# Side-chain replacements in a minibinder against an L,D-TPase domain protein

The target is an L,D-TPase catalytic domain-containing protein from the Rhizobium/Agrobacterium group.

Target sequence: MSRQPVKQHKRASTLMVRPAPLKISRAIVQLGHLTFPAAIGRNGRTVLKREGDGKSPISVTRLLHGFYRGDRTPAIATTLPMQRTQQSMLWCDEPRSASYNRLVKSPFALSHEEMMRKDGLYDVCLVLDWNITSRSRNRGSAIFMHMTRPGYEPTAGCVSLHPRDMRRILPYMRKGTKIRIV

Starting binder: MEFTEEELEFIEPVREFVERFPDSPTLRKLLDYVERYPDIKRAIVFRDENGNFRYTVERENGEVQ

Predicted starting complex, target first:
Amino acid sequence: MSRQPVKQHKRASTLMVRPAPLKISRAIVQLGHLTFPAAIGRNGRTVLKREGDGKSPISVTRLLHGFYRGDRTPAIATTLPMQRTQQSMLWCDEPRSASYNRLVKSPFALSHEEMMRKDGLYDVCLVLDWNITSRSRNRGSAIFMHMTRPGYEPTAGCVSLHPRDMRRILPYMRKGTKIRIV
Amino acid sequence: MEFTEEELEFIEPVREFVERFPDSPTLRKLLDYVERYPDIKRAIVFRDENGNFRYTVERENGEVQ
């Protein structure tokens, strides 16, 4: 009886985000043979992402790390670096700040998001490297992969998955995993 | 000594993950713990910023490892 060898597909696999038929804000996330419904920007996709345009950038990005709610997540198994979300964690989205597109701690006077969202959308939240190094003012804030509600409501540009599907992809995610939005 | 269907659903993903990293004593310890106790409530495992696996396991009785 043969044992299945350690799979290497995580090293060769790109996570694909492909447009779904019929709705501009819907996508199919594909990892190897696995496919899942997803939501993307309410205004669809763009080759020229701008702050506030409601669009997901057509691009190749790489996963950097993620956040998880320790009080809401029953199981995570992943090779991606993760941090437990804390109430003080904020994400600066003010383009004129030296902290633009970075995690900062409360209190923080400039525009930001709270990572510990009450609505649970960031119960698991993965950071893509969109505009993280360059931090160009008008290319938009960071793009996350995060949870969606059962209705798959459009995002402002992030990619969202059902919690069950996020749990299924996380074991194959590592720092540097390519995310291709097409 | 057989696992229930619910326990198999929880444990199998942990086994599959651990099997991908056979040289990790940390993941072997995680698997041993999860298989020893039938009341596991949470199991979180990831790499830290240095690339080392870390885990937290919580039981229904509140015990954390």

All structures and outcomes here come from computational prediction, and none has been confirmed by experiment.

## R42F

Binder Arg42, on the first strand, hydrogen-bonds to the backbone of target Asp71 and Thr73 and rests against Asp71 and Pro74. With phenylalanine here, the variant scores far below the starting design, which remains the reference, the best design so far.

No reliable binding pose emerges. A phenyl ring cannot donate hydrogen bonds, so the replacement probably removes an anchor to this target loop.

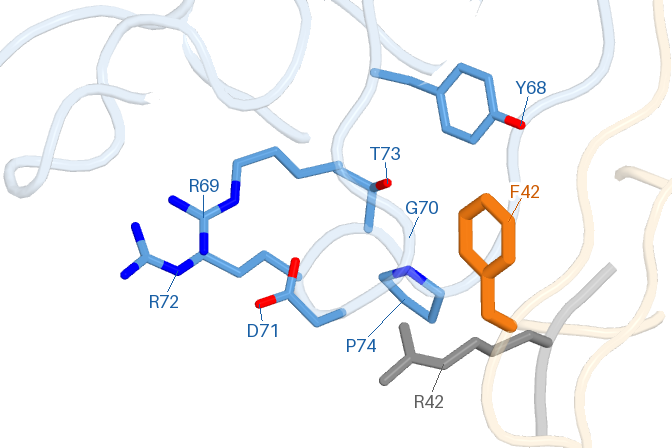
R42F beside target residues Tyr68 to Pro74, with the old side chain in gray, the new one in orange and the target's residues in blue. In every panel, a dashed line is a polar contact in that particular model; some don't hold up in repeat predictions, and the text doesn't count them.

## F17S

Phe17, on the binder's first helix, lies against target Ala77, Thr78, Thr79 and Pro171. Serine in its place brings a large predicted loss.

The binder can no longer be placed with confidence. Serine is likely too small and polar to cover the patch beneath the ring.

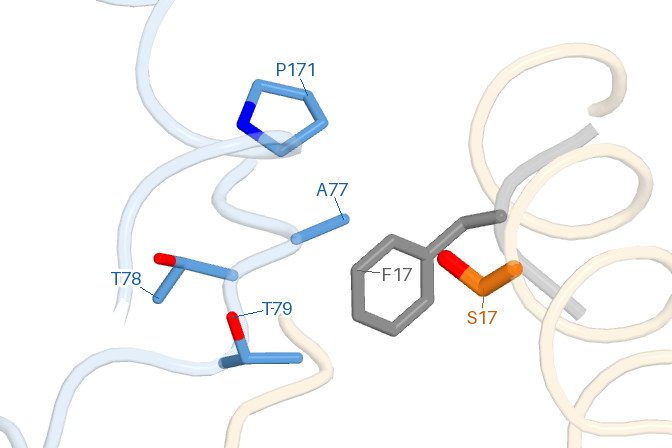
F17S laid onto the reference pose, with target Ala77, Thr78, Thr79 and Pro171.

## R20E and R42Y

Binder Arg20 hydrogen-bonds to the backbone of target Pro171 and touches Tyr172, while binder Arg42 holds the loop around target Asp71. Changing them to glutamate and tyrosine, respectively, is expected to hurt badly.

The pose becomes uncertain. Losing Arg42 could be enough, as R42F suggests, but the effect of reversing the charge at position 20 cannot be separated out.

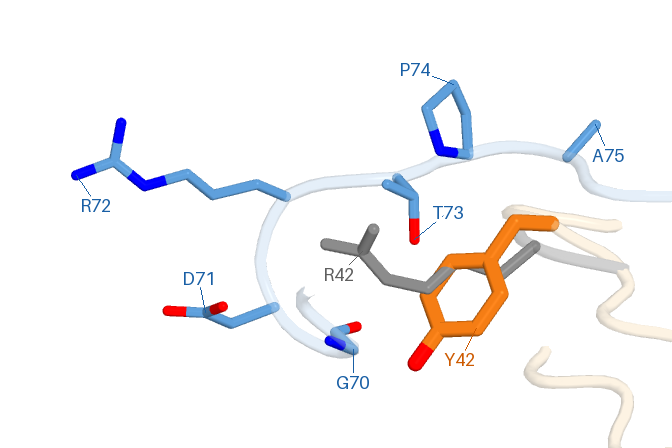
R42Y laid onto the reference pose, with target residues Gly70 to Ala75.

## R47K

Arg47, on the binder's first strand, leans on target Thr79. The variant with lysine ranks better and becomes the reference.

Lys47 keeps both the positive charge and the contact with Thr79, so the contacts do not explain the gain.

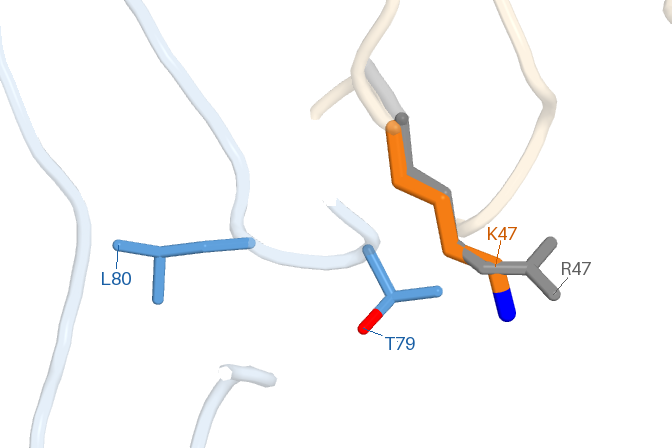
R47K near target Thr79 and Leu80.

## P13V

Pro13 sits in the binder's first helix and only grazes target Arg167. With valine there, the modelled interface improves, and P13V joins R47K in the reference.

Val13 settles against target Ala77 and Pro171, and binder Phe10 now reaches Ala77 too. Elsewhere, binder Arg20 leaves target Tyr172 and lies near the like-charged target Arg11, while binder Arg42 shifts its hydrogen bonding from the backbone of Thr73 toward that of Asp71. The gain plausibly comes from fuller hydrophobic packing, and perhaps from a more regular helix without proline.

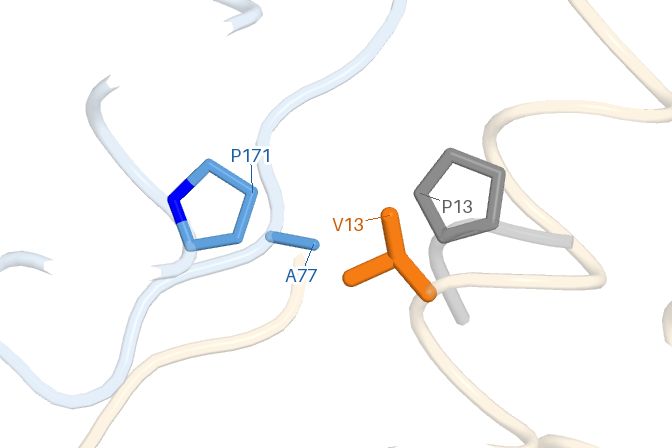
P13V with target Ala77 and Pro171, the old binder laid onto the new pose.

## V45W

Binder Val45 pairs backbone to backbone with target Ile76 and Thr78, and its side chain meets Ala77. Tryptophan here ranks far worse than the reference.

The backbone bonds survive, but the indole lies against Thr78 and Thr79 instead. Binder Val13 loses target Ala77, and binder Phe17 loses Thr79. The bulky ring seems to disrupt the helix's packing, outweighing new contacts from binder Phe10 to target Ile76 and from binder Glu49 to target Gln83.

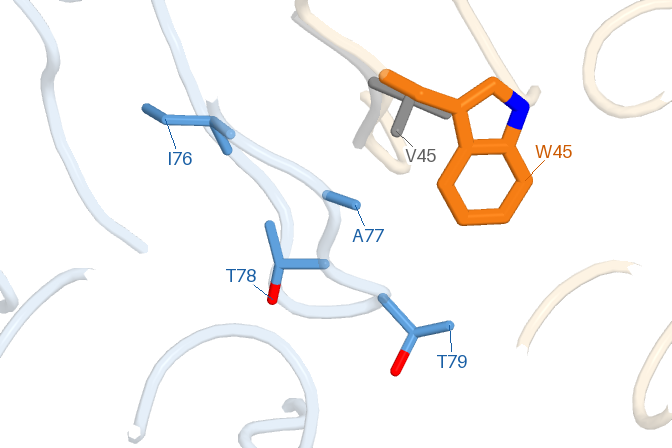
V45W alongside target residues Ile76 to Thr79.

## F17Q and R42K

In the reference, binder Phe17 covers target Ala77 to Thr79 and Pro171, and binder Arg42 bonds to the backbone of target Gly70 and Asp71. With glutamine at 17 and lysine at 42, the modelled interface deteriorates sharply.

There is no dependable pose to inspect. Glutamine gives up the aromatic surface, and lysine keeps the charge without arginine's broad hydrogen-bonding group. Either or both may be responsible.

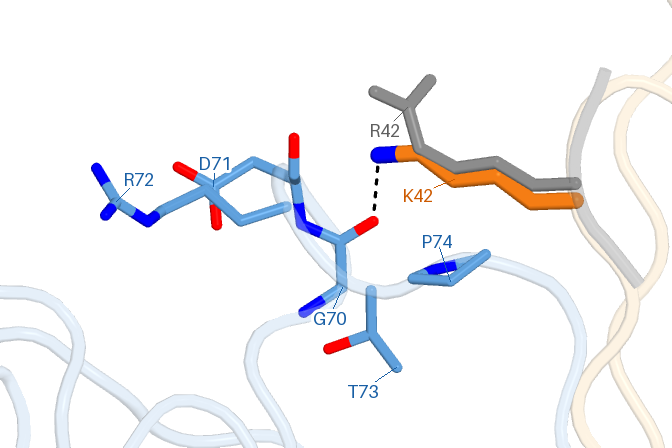
R42K beside target residues Gly70 to Pro74.

## F17L

This variant puts leucine in place of binder Phe17, over target Ala77, Thr78, Thr79 and Pro171. It scores below the reference.

Leu17 only skims Ala77, Thr79 and Pro171, and binder Val13 loses Ala77, although binder Glu16 gains a hydrogen bond to target Tyr172. Set beside F17S, this suggests that a hydrophobic side chain preserves the pose, but that filling the patch takes the larger ring.

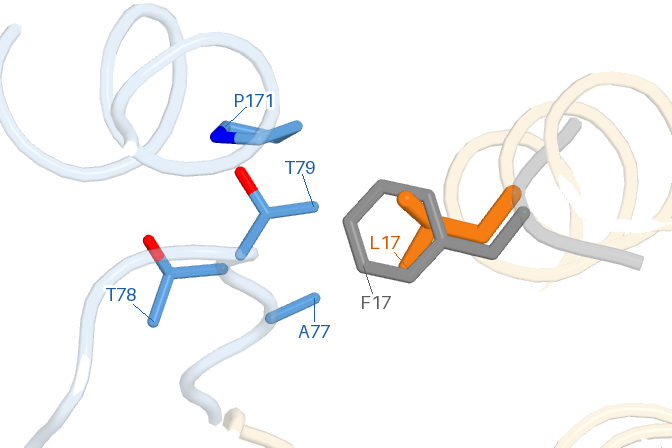
F17L with target Ala77, Thr78, Thr79 and Pro171.

## F46D and F53M

Binder Phe46 contacts target Tyr68 and Met82, while Phe53, on the binder's second strand, touches target Thr79. Replacing them with aspartate and methionine, respectively, gives a large predicted loss.

The prediction finds no convincing pose. A carboxylate probably suits Tyr68 and Met82 poorly, though the missing ring at position 53 may matter as well.

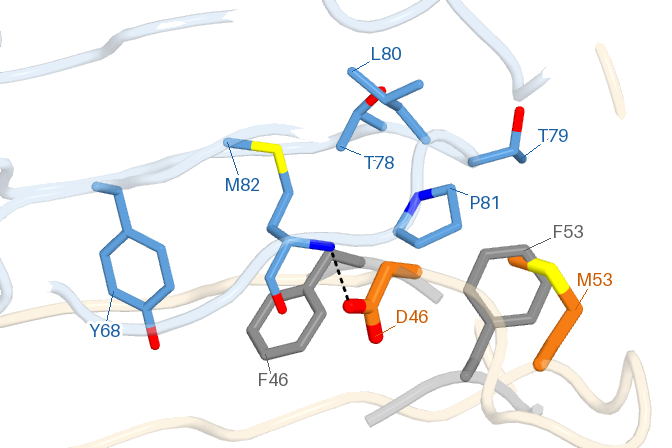
F46D and F53M with target Tyr68 and Thr78 to Met82.

## V45H and F46Y

Binder Val45, which sits on target Ala77, becomes histidine, and its neighbor Phe46, against target Tyr68 and Met82, becomes tyrosine. The pair ranks far worse than the reference.

The binder's placement is again doubtful. Both replacements bring larger, more polar groups to mostly nonpolar contacts, a plausible cause that cannot be pinned on either alone.

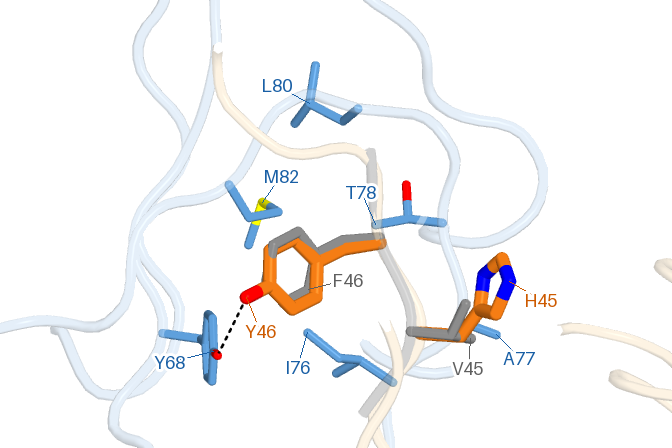
V45H and F46Y among target Tyr68, Ile76, Ala77, Thr78, Leu80 and Met82.

## F53Y

Binder Phe53 rests on target Thr79, and tyrosine adds a hydroxyl to its ring. The replacement is expected to hurt a great deal.

Without a trustworthy pose, contacts offer no explanation. The hydroxyl might lack room or a hydrogen-bonding partner, either at the interface or within the binder.

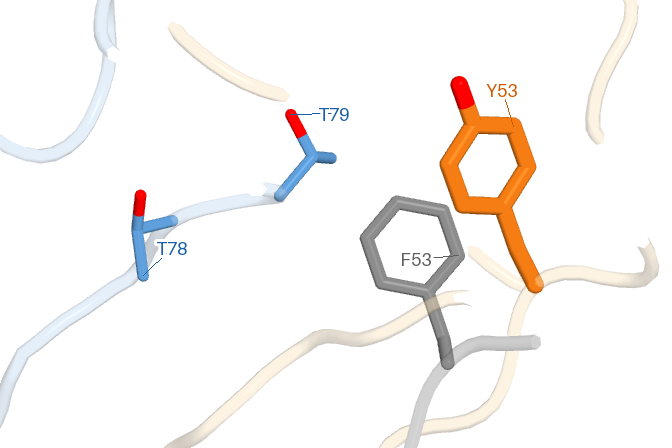
F53Y next to target Thr78 and Thr79.

## K41F and A43M

On the binder's first strand, Lys41 brushes target Pro74, and Ala43 forms backbone hydrogen bonds with Pro74 and Ile76. With phenylalanine at 41 and methionine at 43, the variant scores far below the reference.

The binder shifts on the target. Phe41 still makes only glancing contact with Pro74, while Met43 meets target Ala75 and keeps the bond to Ile76 but loses the one to Pro74. Added bulk may pry this end of the strand pairing apart, though neither replacement is tested alone.

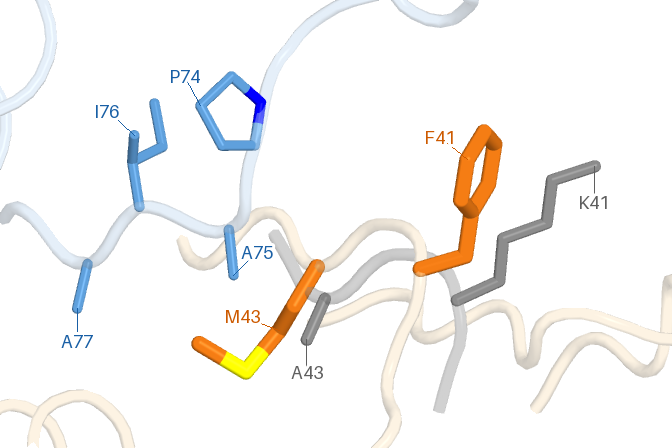
K41F and A43M along target residues Pro74 to Ala77.

## V45I

Isoleucine adds a single carbon to binder Val45, which touches target Ala77 between its backbone bonds to Ile76 and Thr78. The modelled interface deteriorates markedly.

Ile45 keeps those contacts, but binder Phe10 and Val13 both lose Ala77. As with tryptophan, a larger side chain here appears to keep the helix from closing onto the target.

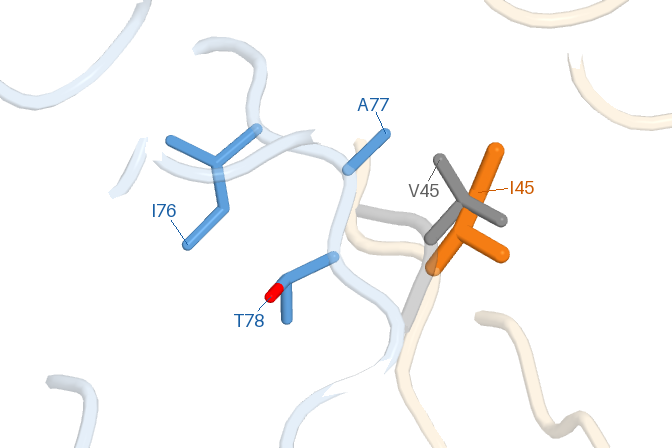
V45I with target Ile76, Ala77 and Thr78.

## E7M and R36K

Neither Glu7, on the binder's first helix, nor Arg36, on its second, has a steady contact with the target. Methionine at 7 and lysine at 36 together bring a predicted gain, and both enter the reference.

Met7 lightly touches target Pro74 and Ala75, while Lys36 still has no consistent target partner. Binder Phe10 gains target Ile76, and binder Arg42 now lies against target Thr73. Trading a charge for a nonpolar side chain at the rim may tighten the packing, but the credit belongs to the pair.

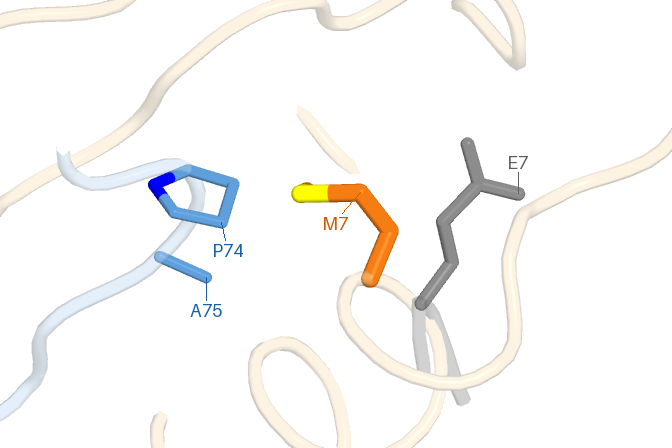
E7M near target Pro74 and Ala75.

## I44N

Binder Ile44, on the first strand, contacts target Tyr68 and Ile76. With asparagine, the variant ranks about level with the reference, and the replacement is not carried forward.

Asn44 keeps both contacts and adds hydrogen bonds to target Thr73 and the backbone of Ile76. These may roughly repay the cost of burying a polar amide in place of a hydrophobic group.

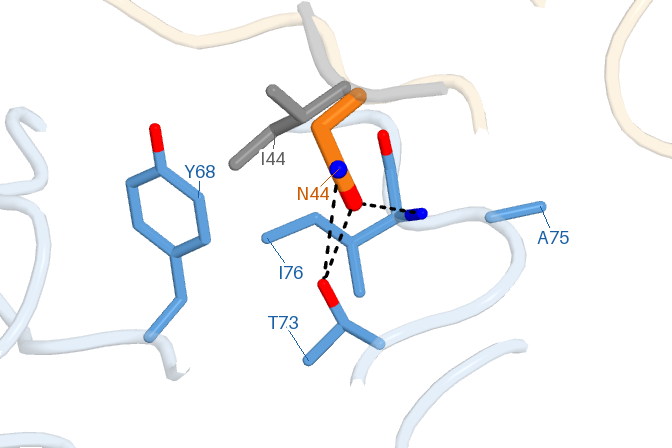
I44N with target Tyr68, Thr73, Ala75 and Ile76.

## The resulting design

The best design carries E7M, P13V, R36K and R47K. It ranks far better than the start, and its interface is predicted with confidence.

Final binder: MEFTEEMLEFIEVVREFVERFPDSPTLRKLLDYVEKYPDIKRAIVFKDENGNFRYTVERENGEVQ

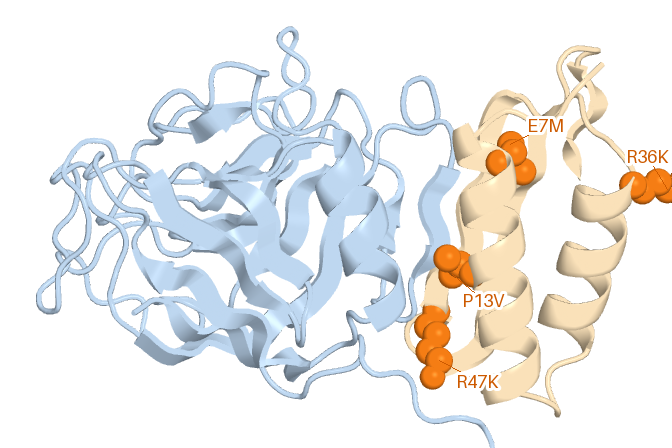
The whole final complex, with the target in pale blue, the binder in pale orange and the side chains that differ from the start as orange spheres.

## What this target wants from a binder

The predictions favor a binder strand that pairs, through the backbone of positions 43 and 45, with target Pro74, Ile76 and Thr78. At one end, they favor arginine at 42 to hydrogen-bond to the backbone of target Gly70 and Asp71. Further along, they favor phenylalanine at 46 against target Tyr68 and Met82, although it is only ever changed alongside another residue. Phenylalanine at 53 and lysine at 47 suit target Thr79, and position 44 accepts either isoleucine or asparagine.

They also favor a hydrophobic helix face, made of binder Phe10, Val13 and Phe17, over target Ala77 and Pro171. In the final model, binder Phe21 extends this face to target Thr79, and binder Glu6 adds a salt bridge to target Arg167.

The predictions argue against anything larger than valine at 45, smaller or polar side chains at 17, tyrosine at 53, added bulk at 41 and 43 together, and giving up Arg42. A replacement that keeps its own contacts can still be expected to hurt if it costs the helix its packing against target Ala77.